Client: A tyrosine on a strand of YmaF, from Sporomusaceae, sits in the middle of the site this nanobody covers.

The target is MSEEQERKPGHEDNEGRRGVHVHGYNTLTEVADEHQHVIMGVSAPARLAEGSHIHRVRGRTSFHVDHWHWYDVLSGPAVAMPGGQHIHYFAGETSFDDNHTHDYSGVLGLSPDVMDDDCDDDKYYMMKPKYPKRD

The starting nanobody is QVQLVQSGGGLVQAGGSLRLSCAASVRGFRIAFLGWYRQAPGKQRELVADIIGNGILIYADSGKGRFTISRDNAKNTVYLQMNRLKPEDTAVYYCHAISRRDVSNPAWGQGTQVTVSS

Modelled complex:
């Protein structure tokens, strides 16, 4: 009996699925010292926290009035949204630079939930699109 | 702890308008998010609109162009003006507030029923 080799990637572990998604964000700081900065970017990958997951949100603000600030916080837990997606809230205070700080608040934008066990998706597998192969 | 007291729901004909109000009690509480969610029967609670900090407004697509969120900082009160209401806007509407210091523990209002008849 000849062996037919299947070479699909073996499997994904729970950390792989939860660890690959990120969120975009875009918000303004509160006004301080008569100006604001933009806080925008992409979160760190998901990090398990008891009963849910969170994301680290860090970076530099926009450069404005000859300076920028650093920000570095952990988000709150996932908040469910329609369509199997979710968001997170985040808030904090920037680094102290140029003799002030800014408070900030924002939302990590929509991202799909972790793996879905909905069996109804199986009914579409026979109509999967054909994509060009790379060989 | 923040308490949220809602008013302004009710029954309205399709095409009509309602204004929801939510007053927050504040004891040293700095509110980072103040806004509205809704929950229709058999559905998950969903965002309607938020005010972030003192000025950034977020609207969910379902009410964009018809709903307006606003805030009276002196009264710690948020409002949702809902115009051109549709039967699919029927839900219990919840006010929420989130402290800048604890984004994991939102406060919720008691809920108010909005019913839009065709």
């Amino acid at each position: 009996m000849s062996e037919e080799q299947e070479r699909k990637p073996g499997h994904e572990d729970n950390e792989g699925r939860r660890g690959v998604h990120v969120h975009g964000y875009n918000t303004l700081t509160e006004v301080a010292d008569e100006h604001q900065h933009v806080i925008m970017g992409v979160s760190a990958p998901a990090r398990l926290a008891e009963g849910s997951h969170i994301h680290r949100v860090r970076g530099r603000t926009s450069f404005h009035v000859d300076h920028w600030h650093w920000y570095d916080v952990l988000s709150g837990p996932a908040v469910a949204m329609p369509g199997g997606q979710h968001i997170h809230y985040f808030a904090g205070e920037t680094s102290f630079d140029d003799n002030h700080t800014h408070d900030y608040s924002g939302v990590l934008g929509l991202s799909p939930d972790v793996m879905d066990d909905d069996c109804d998706d199986d009914k579409y597998y026979m109509m999967k699109p054909k994509y060009p192969k790379r060989d | 702890q923040v308490q949220l007291v809602q008013s302004g729901g009710g029954l309205v004909q399709a095409g009509g308008s309602l204004r929801l109000s939510c007053a927050a009690s504040v004891r040293g509480f700095r509110i980072a998010f103040l806004g509205w969610y809704r929950q229709a029967p058999g559905k998950q609670r969903e965002l309607v609109a938020d005010i972030i900090g003192n000025g950034i407004l977020i609207y969910a697509d379902s009410g964009k162009g018809r709903f307006t969120i606003s805030r009276d900082n002196a009264k710690n009160t948020v409002y949702l003006q809902m115009n051109r209401l549709k039967p699919e806007d029927t839900a219990v509407y919840y006010c929420h507030a989130i402290s800048r210091r604890d984004v994991s523990n939102p406060a919720w209002g008691q809920g108010t029923q909005v019913t839009v008849s065709s």

What surrounds that tyrosine?

Consultant: That is target Y89, numbering each chain sequentially rather than by an antibody scheme. Binder F33, H96, I98 and V103 lie against it, while Y37 and D50 hydrogen-bond to it. Nearby, binder R30 and R100 form salt bridges with target D103. All structures and outcomes here come from computation, not measurement.

Client: What does F33Y in CDR1 do?

Consultant: It is predicted to destabilize the complex severely. Binder F33 rests against target Y89, S105 and G106, whereas the mutant cannot be placed reliably. Perhaps there is no room for the added hydroxyl. The starting design remains the parent, meaning the best design so far.

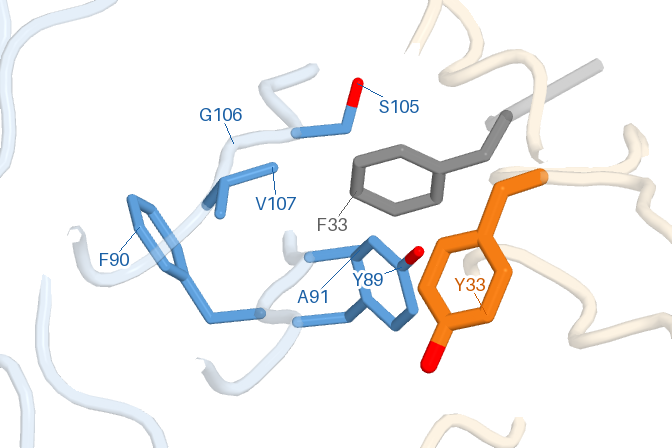
F33Y near target Y89, S105 and G106, with the old side chain gray, the new one orange and target residues blue. The close-ups each come from a single predicted structure, whose polar contacts are dashed; the text goes by what most predictions agree on, which may be fewer bonds.

Client: And R101S in CDR3?

Consultant: This mutant comes out ahead in the prediction and becomes the parent. Neither arginine nor serine touches the target consistently, so the contacts do not explain the gain.

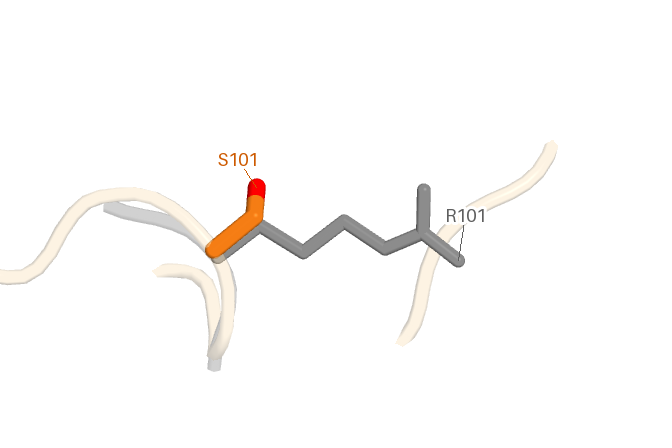
R101S, with no target residue near enough to draw.

Client: What about I52N in CDR2?

Consultant: The modelled interaction gets stronger, and N52 is kept. Isoleucine simply leans on target S105, while asparagine hydrogen-bonds to both its side chain and its backbone. An amide plausibly suits this polar stretch of strand. Other contacts shift too: binder F33 gains target V107, and binder Y37 loses its bond to Y89.

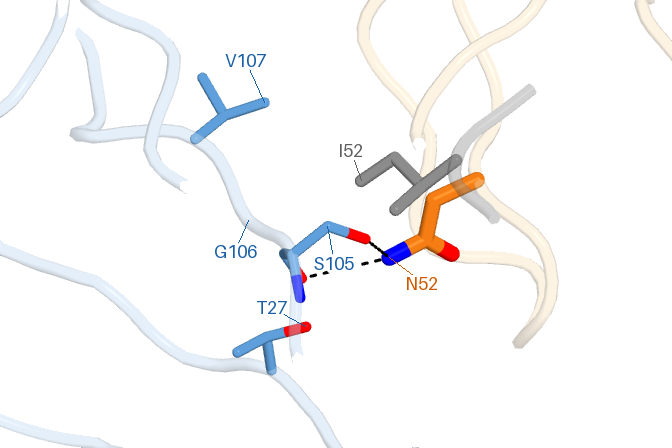
I52N beside target T27, S105, G106 and V107.

Client: Suppose F33E, D50L, G53R and I98Y come together, spanning all three CDRs?

Consultant: They are expected to hurt badly, so the parent stays. Binder F33, D50 and I98 all contact target Y89 in the parent, and G53 grazes target E30. The mutant has no dependable pose. Disrupting the tyrosine's surroundings is a likely cause, though no substitution can be singled out.

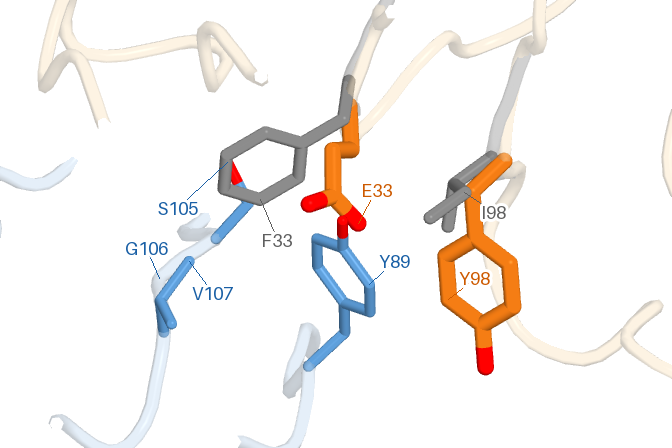
F33E and I98Y overlaid on the parent's pose, with target Y89, S105, G106 and V107.

Client: How does D50H in CDR2 fare alone?

Consultant: It comes out far behind in the prediction and is dropped. Like aspartate, histidine touches and hydrogen-bonds to target Y89, so the contacts leave the loss unexplained. The aspartate's smaller size or negative charge may matter.

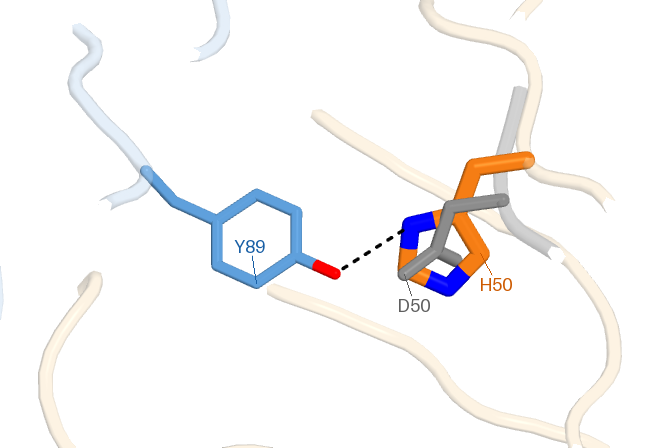
D50H beside target Y89.

Client: What about I56Q and I58L in CDR2, with I98V and S99I in CDR3?

Consultant: The set is predicted to stabilize the complex, and all four carry forward. Where I56 only brushes target N26 and T27, glutamine hydrogen-bonds to the N26 backbone and to T27. Binder L58 settles against target V107, V98 keeps the contact with Y89, and position 99 has no lasting contact either way. Binder Y37 also regains its bond to Y89. The new polar contacts may contribute, but the credit belongs to the group.

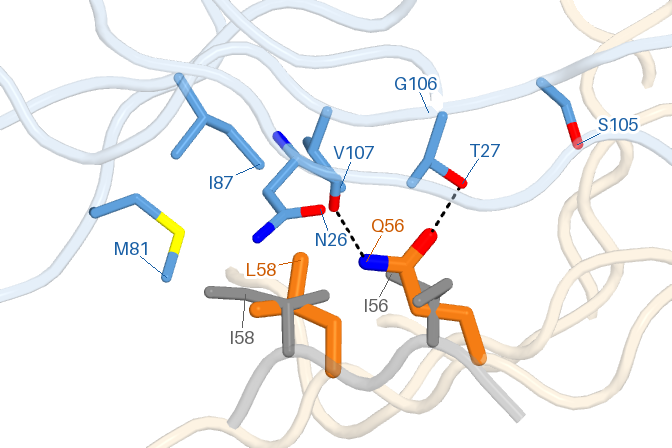
I56Q and I58L among target residues including N26, T27, I87 and V107.

Client: And N52S, Q56I, V98I and S101R together?

Consultant: The modelled interaction gets much weaker, leaving the parent in place. Serine loses the bonds of N52 to target S105, and I56 touches target T27 without the glutamine's bonds. Binder I98 still meets Y89, while R101 has no regular partner. Losing both sets of CDR2 bonds could be costly, but the mutant also undoes the favorable R101S.

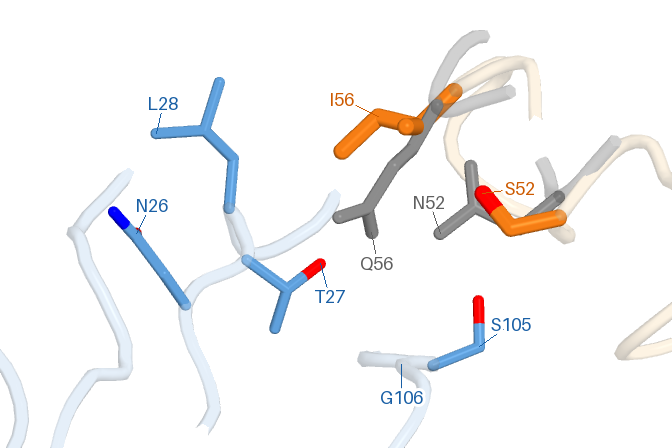
Q56I and N52S with target N26, T27, L28, S105 and G106.

Client: What happens with N52L plus R100T and S104F in CDR3?

Consultant: The prediction is about level, so none is adopted. Leucine gives up the side-chain bonds to target S105, although the binder's G53 backbone picks one up. Threonine stays against target A91 and G92 but loses the D103 salt bridge. Meanwhile, F104 covers target I54, S75, G76 and P77, a patch that serine hardly reaches. Gains and losses may cancel.

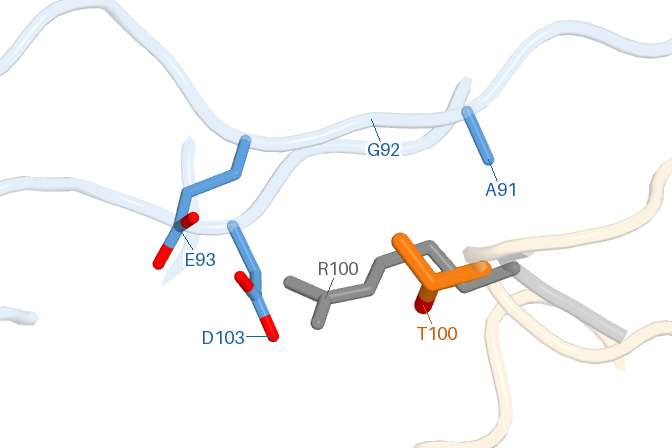
R100T with target A91, G92, E93 and D103.

Client: What does F29S in CDR1 do?

Consultant: It makes no appreciable predicted difference, and the parent keeps F29. Neither side chain has a persistent contact with the target.

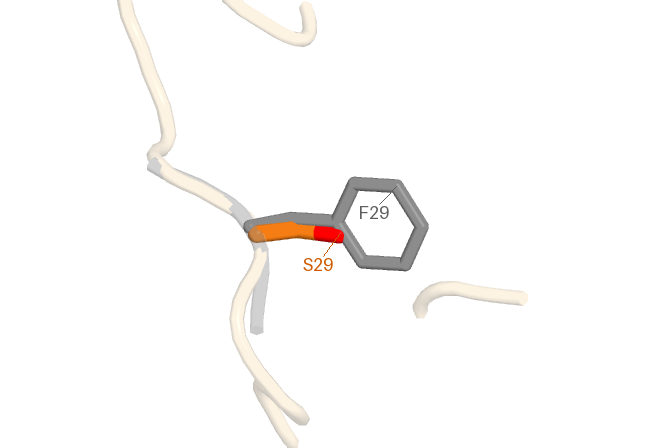
F29S, with no target residue within drawing range.

Client: And F33D, in the same loop?

Consultant: That is expected to hurt greatly, so F33 stays. The ring spans target Y89, S105, G106 and V107, whereas aspartate retains only Y89. Binder N52 also loses its bonds to S105. Taken with F33Y, this suggests a snug site suited to a plain nonpolar ring.

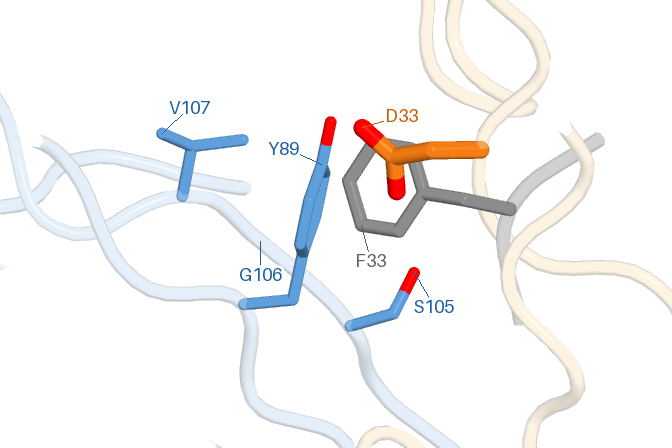
F33D with target Y89, S105, G106 and V107.

Client: How about R30S, also in CDR1?

Consultant: The modelled interaction is essentially unchanged, and the parent stands. Serine gives up the salt bridge to target D103. That bridge may be dispensable because binder R100 pairs with the same aspartate.

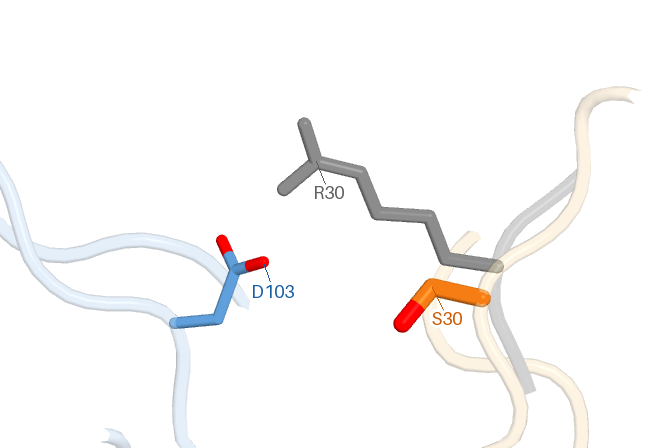
R30S beside target D103.

Client: What if CDR2 takes D50G, N52T and Q56E?

Consultant: The mutant falls far behind in the prediction and is set aside. The parent's residues hydrogen-bond to target Y89, S105, N26 and T27, but no trustworthy arrangement emerges for their replacements. Disturbing so many polar contacts at once may be responsible.

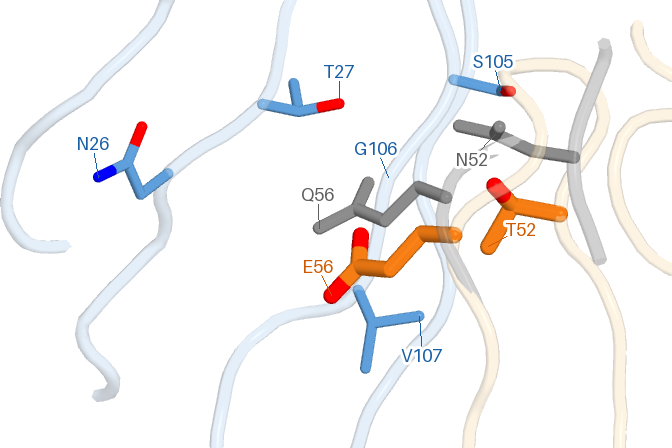
Q56E and N52T with target N26, T27, S105, G106 and V107.

Client: And D50F by itself?

Consultant: It is predicted to destabilize the complex sharply, so D50 remains. Phenylalanine lies against target Y89 and V107 but cannot hydrogen-bond to the tyrosine, and binder L58 loses V107. Since histidine keeps that bond and also fares poorly, bulk or loss of charge is the more consistent inference.

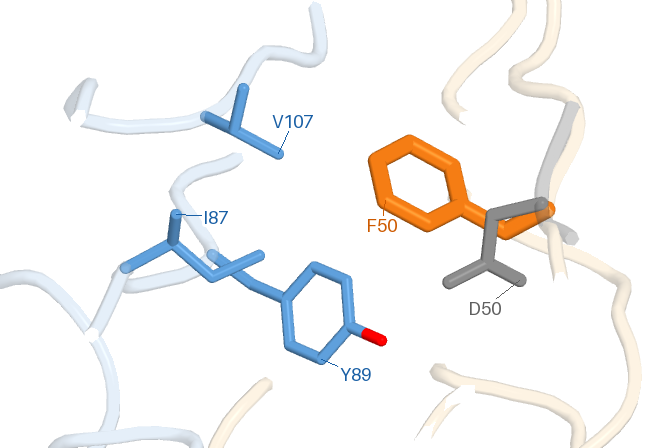
D50F with target I87, Y89 and V107.

Client: What about A32S in CDR1?

Consultant: It is expected neither to help nor to hurt, and is not retained. Both residues merely skim target A91 and S105, so the hydroxyl seems to add nothing.

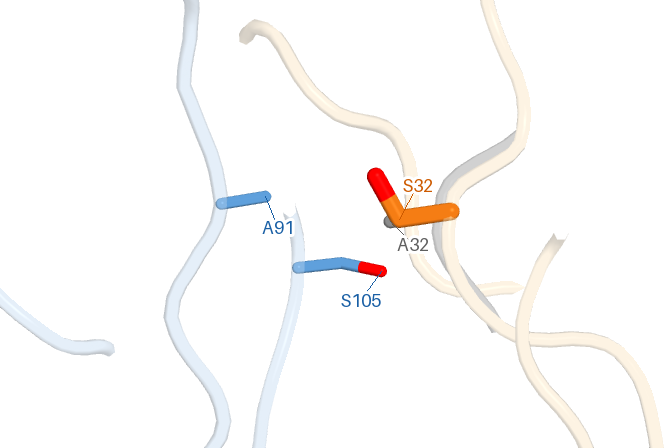
A32S near target A91 and S105.

Client: And R30K, G53N and S104Y, one in each CDR?

Consultant: Together they come out ahead in the prediction and give a new parent. Lysine preserves the salt bridge with target D103. Asparagine rests against and hydrogen-bonds to target E30, which glycine scarcely reaches. Tyrosine replaces the serine's glancing contact, lying across target A49, I54, G76 and P77 and bonding to the E50 backbone. A ring probably suits that largely nonpolar patch, though its effect is not isolated.

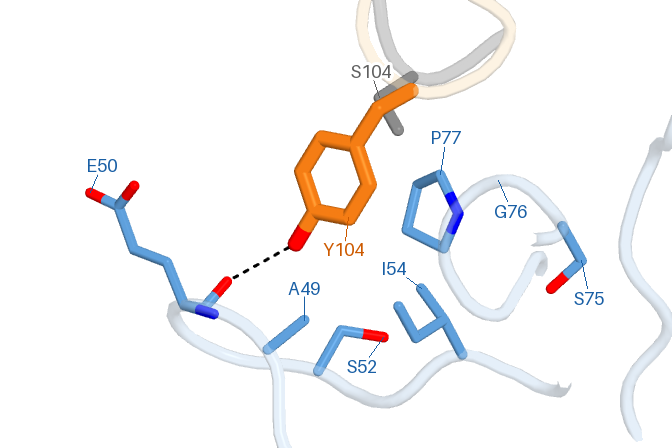
S104Y with target residues including A49, E50, I54, G76 and P77.

Client: Which design is best overall?

Consultant: That one, which is far ahead of the start in the prediction and has a confidently modelled interface. It carries R30K, I52N, G53N, I56Q, I58L, I98V, S99I, R101S and S104Y.

Its sequence is QVQLVQSGGGLVQAGGSLRLSCAASVRGFKIAFLGWYRQAPGKQRELVADINNNGQLLYADSGKGRFTISRDNAKNTVYLQMNRLKPEDTAVYYCHAVIRSDVYNPAWGQGTQVTVSS

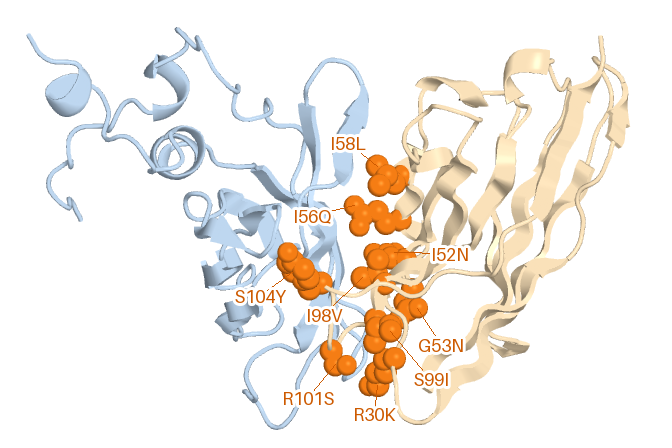
The whole final complex, with the target pale blue, the binder pale orange and side chains that differ from the start as orange spheres.

Client: So what does this target want from a binder?

Consultant: The predictions favor enclosing target Y89, with binder F33 as the nonpolar ring, D50 and Y37 as hydrogen-bond partners, and L58, H96 and V98 alongside. In CDR2 they favor amides: N52 for target S105 and, on evidence from combined substitutions only, N53 for E30 and Q56 for T27. With the same caveat, they favor an aromatic residue at binder 104, facing target P77. Binder K30 and R100 supply positive charge for target D103, though the bridge from position 30 appears optional, and serine is preferred to arginine at 101. Above all, they argue against a hydroxyl or negative charge at binder 33, a bulky ring at 50, and replacing several of CDR2's hydrogen-bonding side chains at once.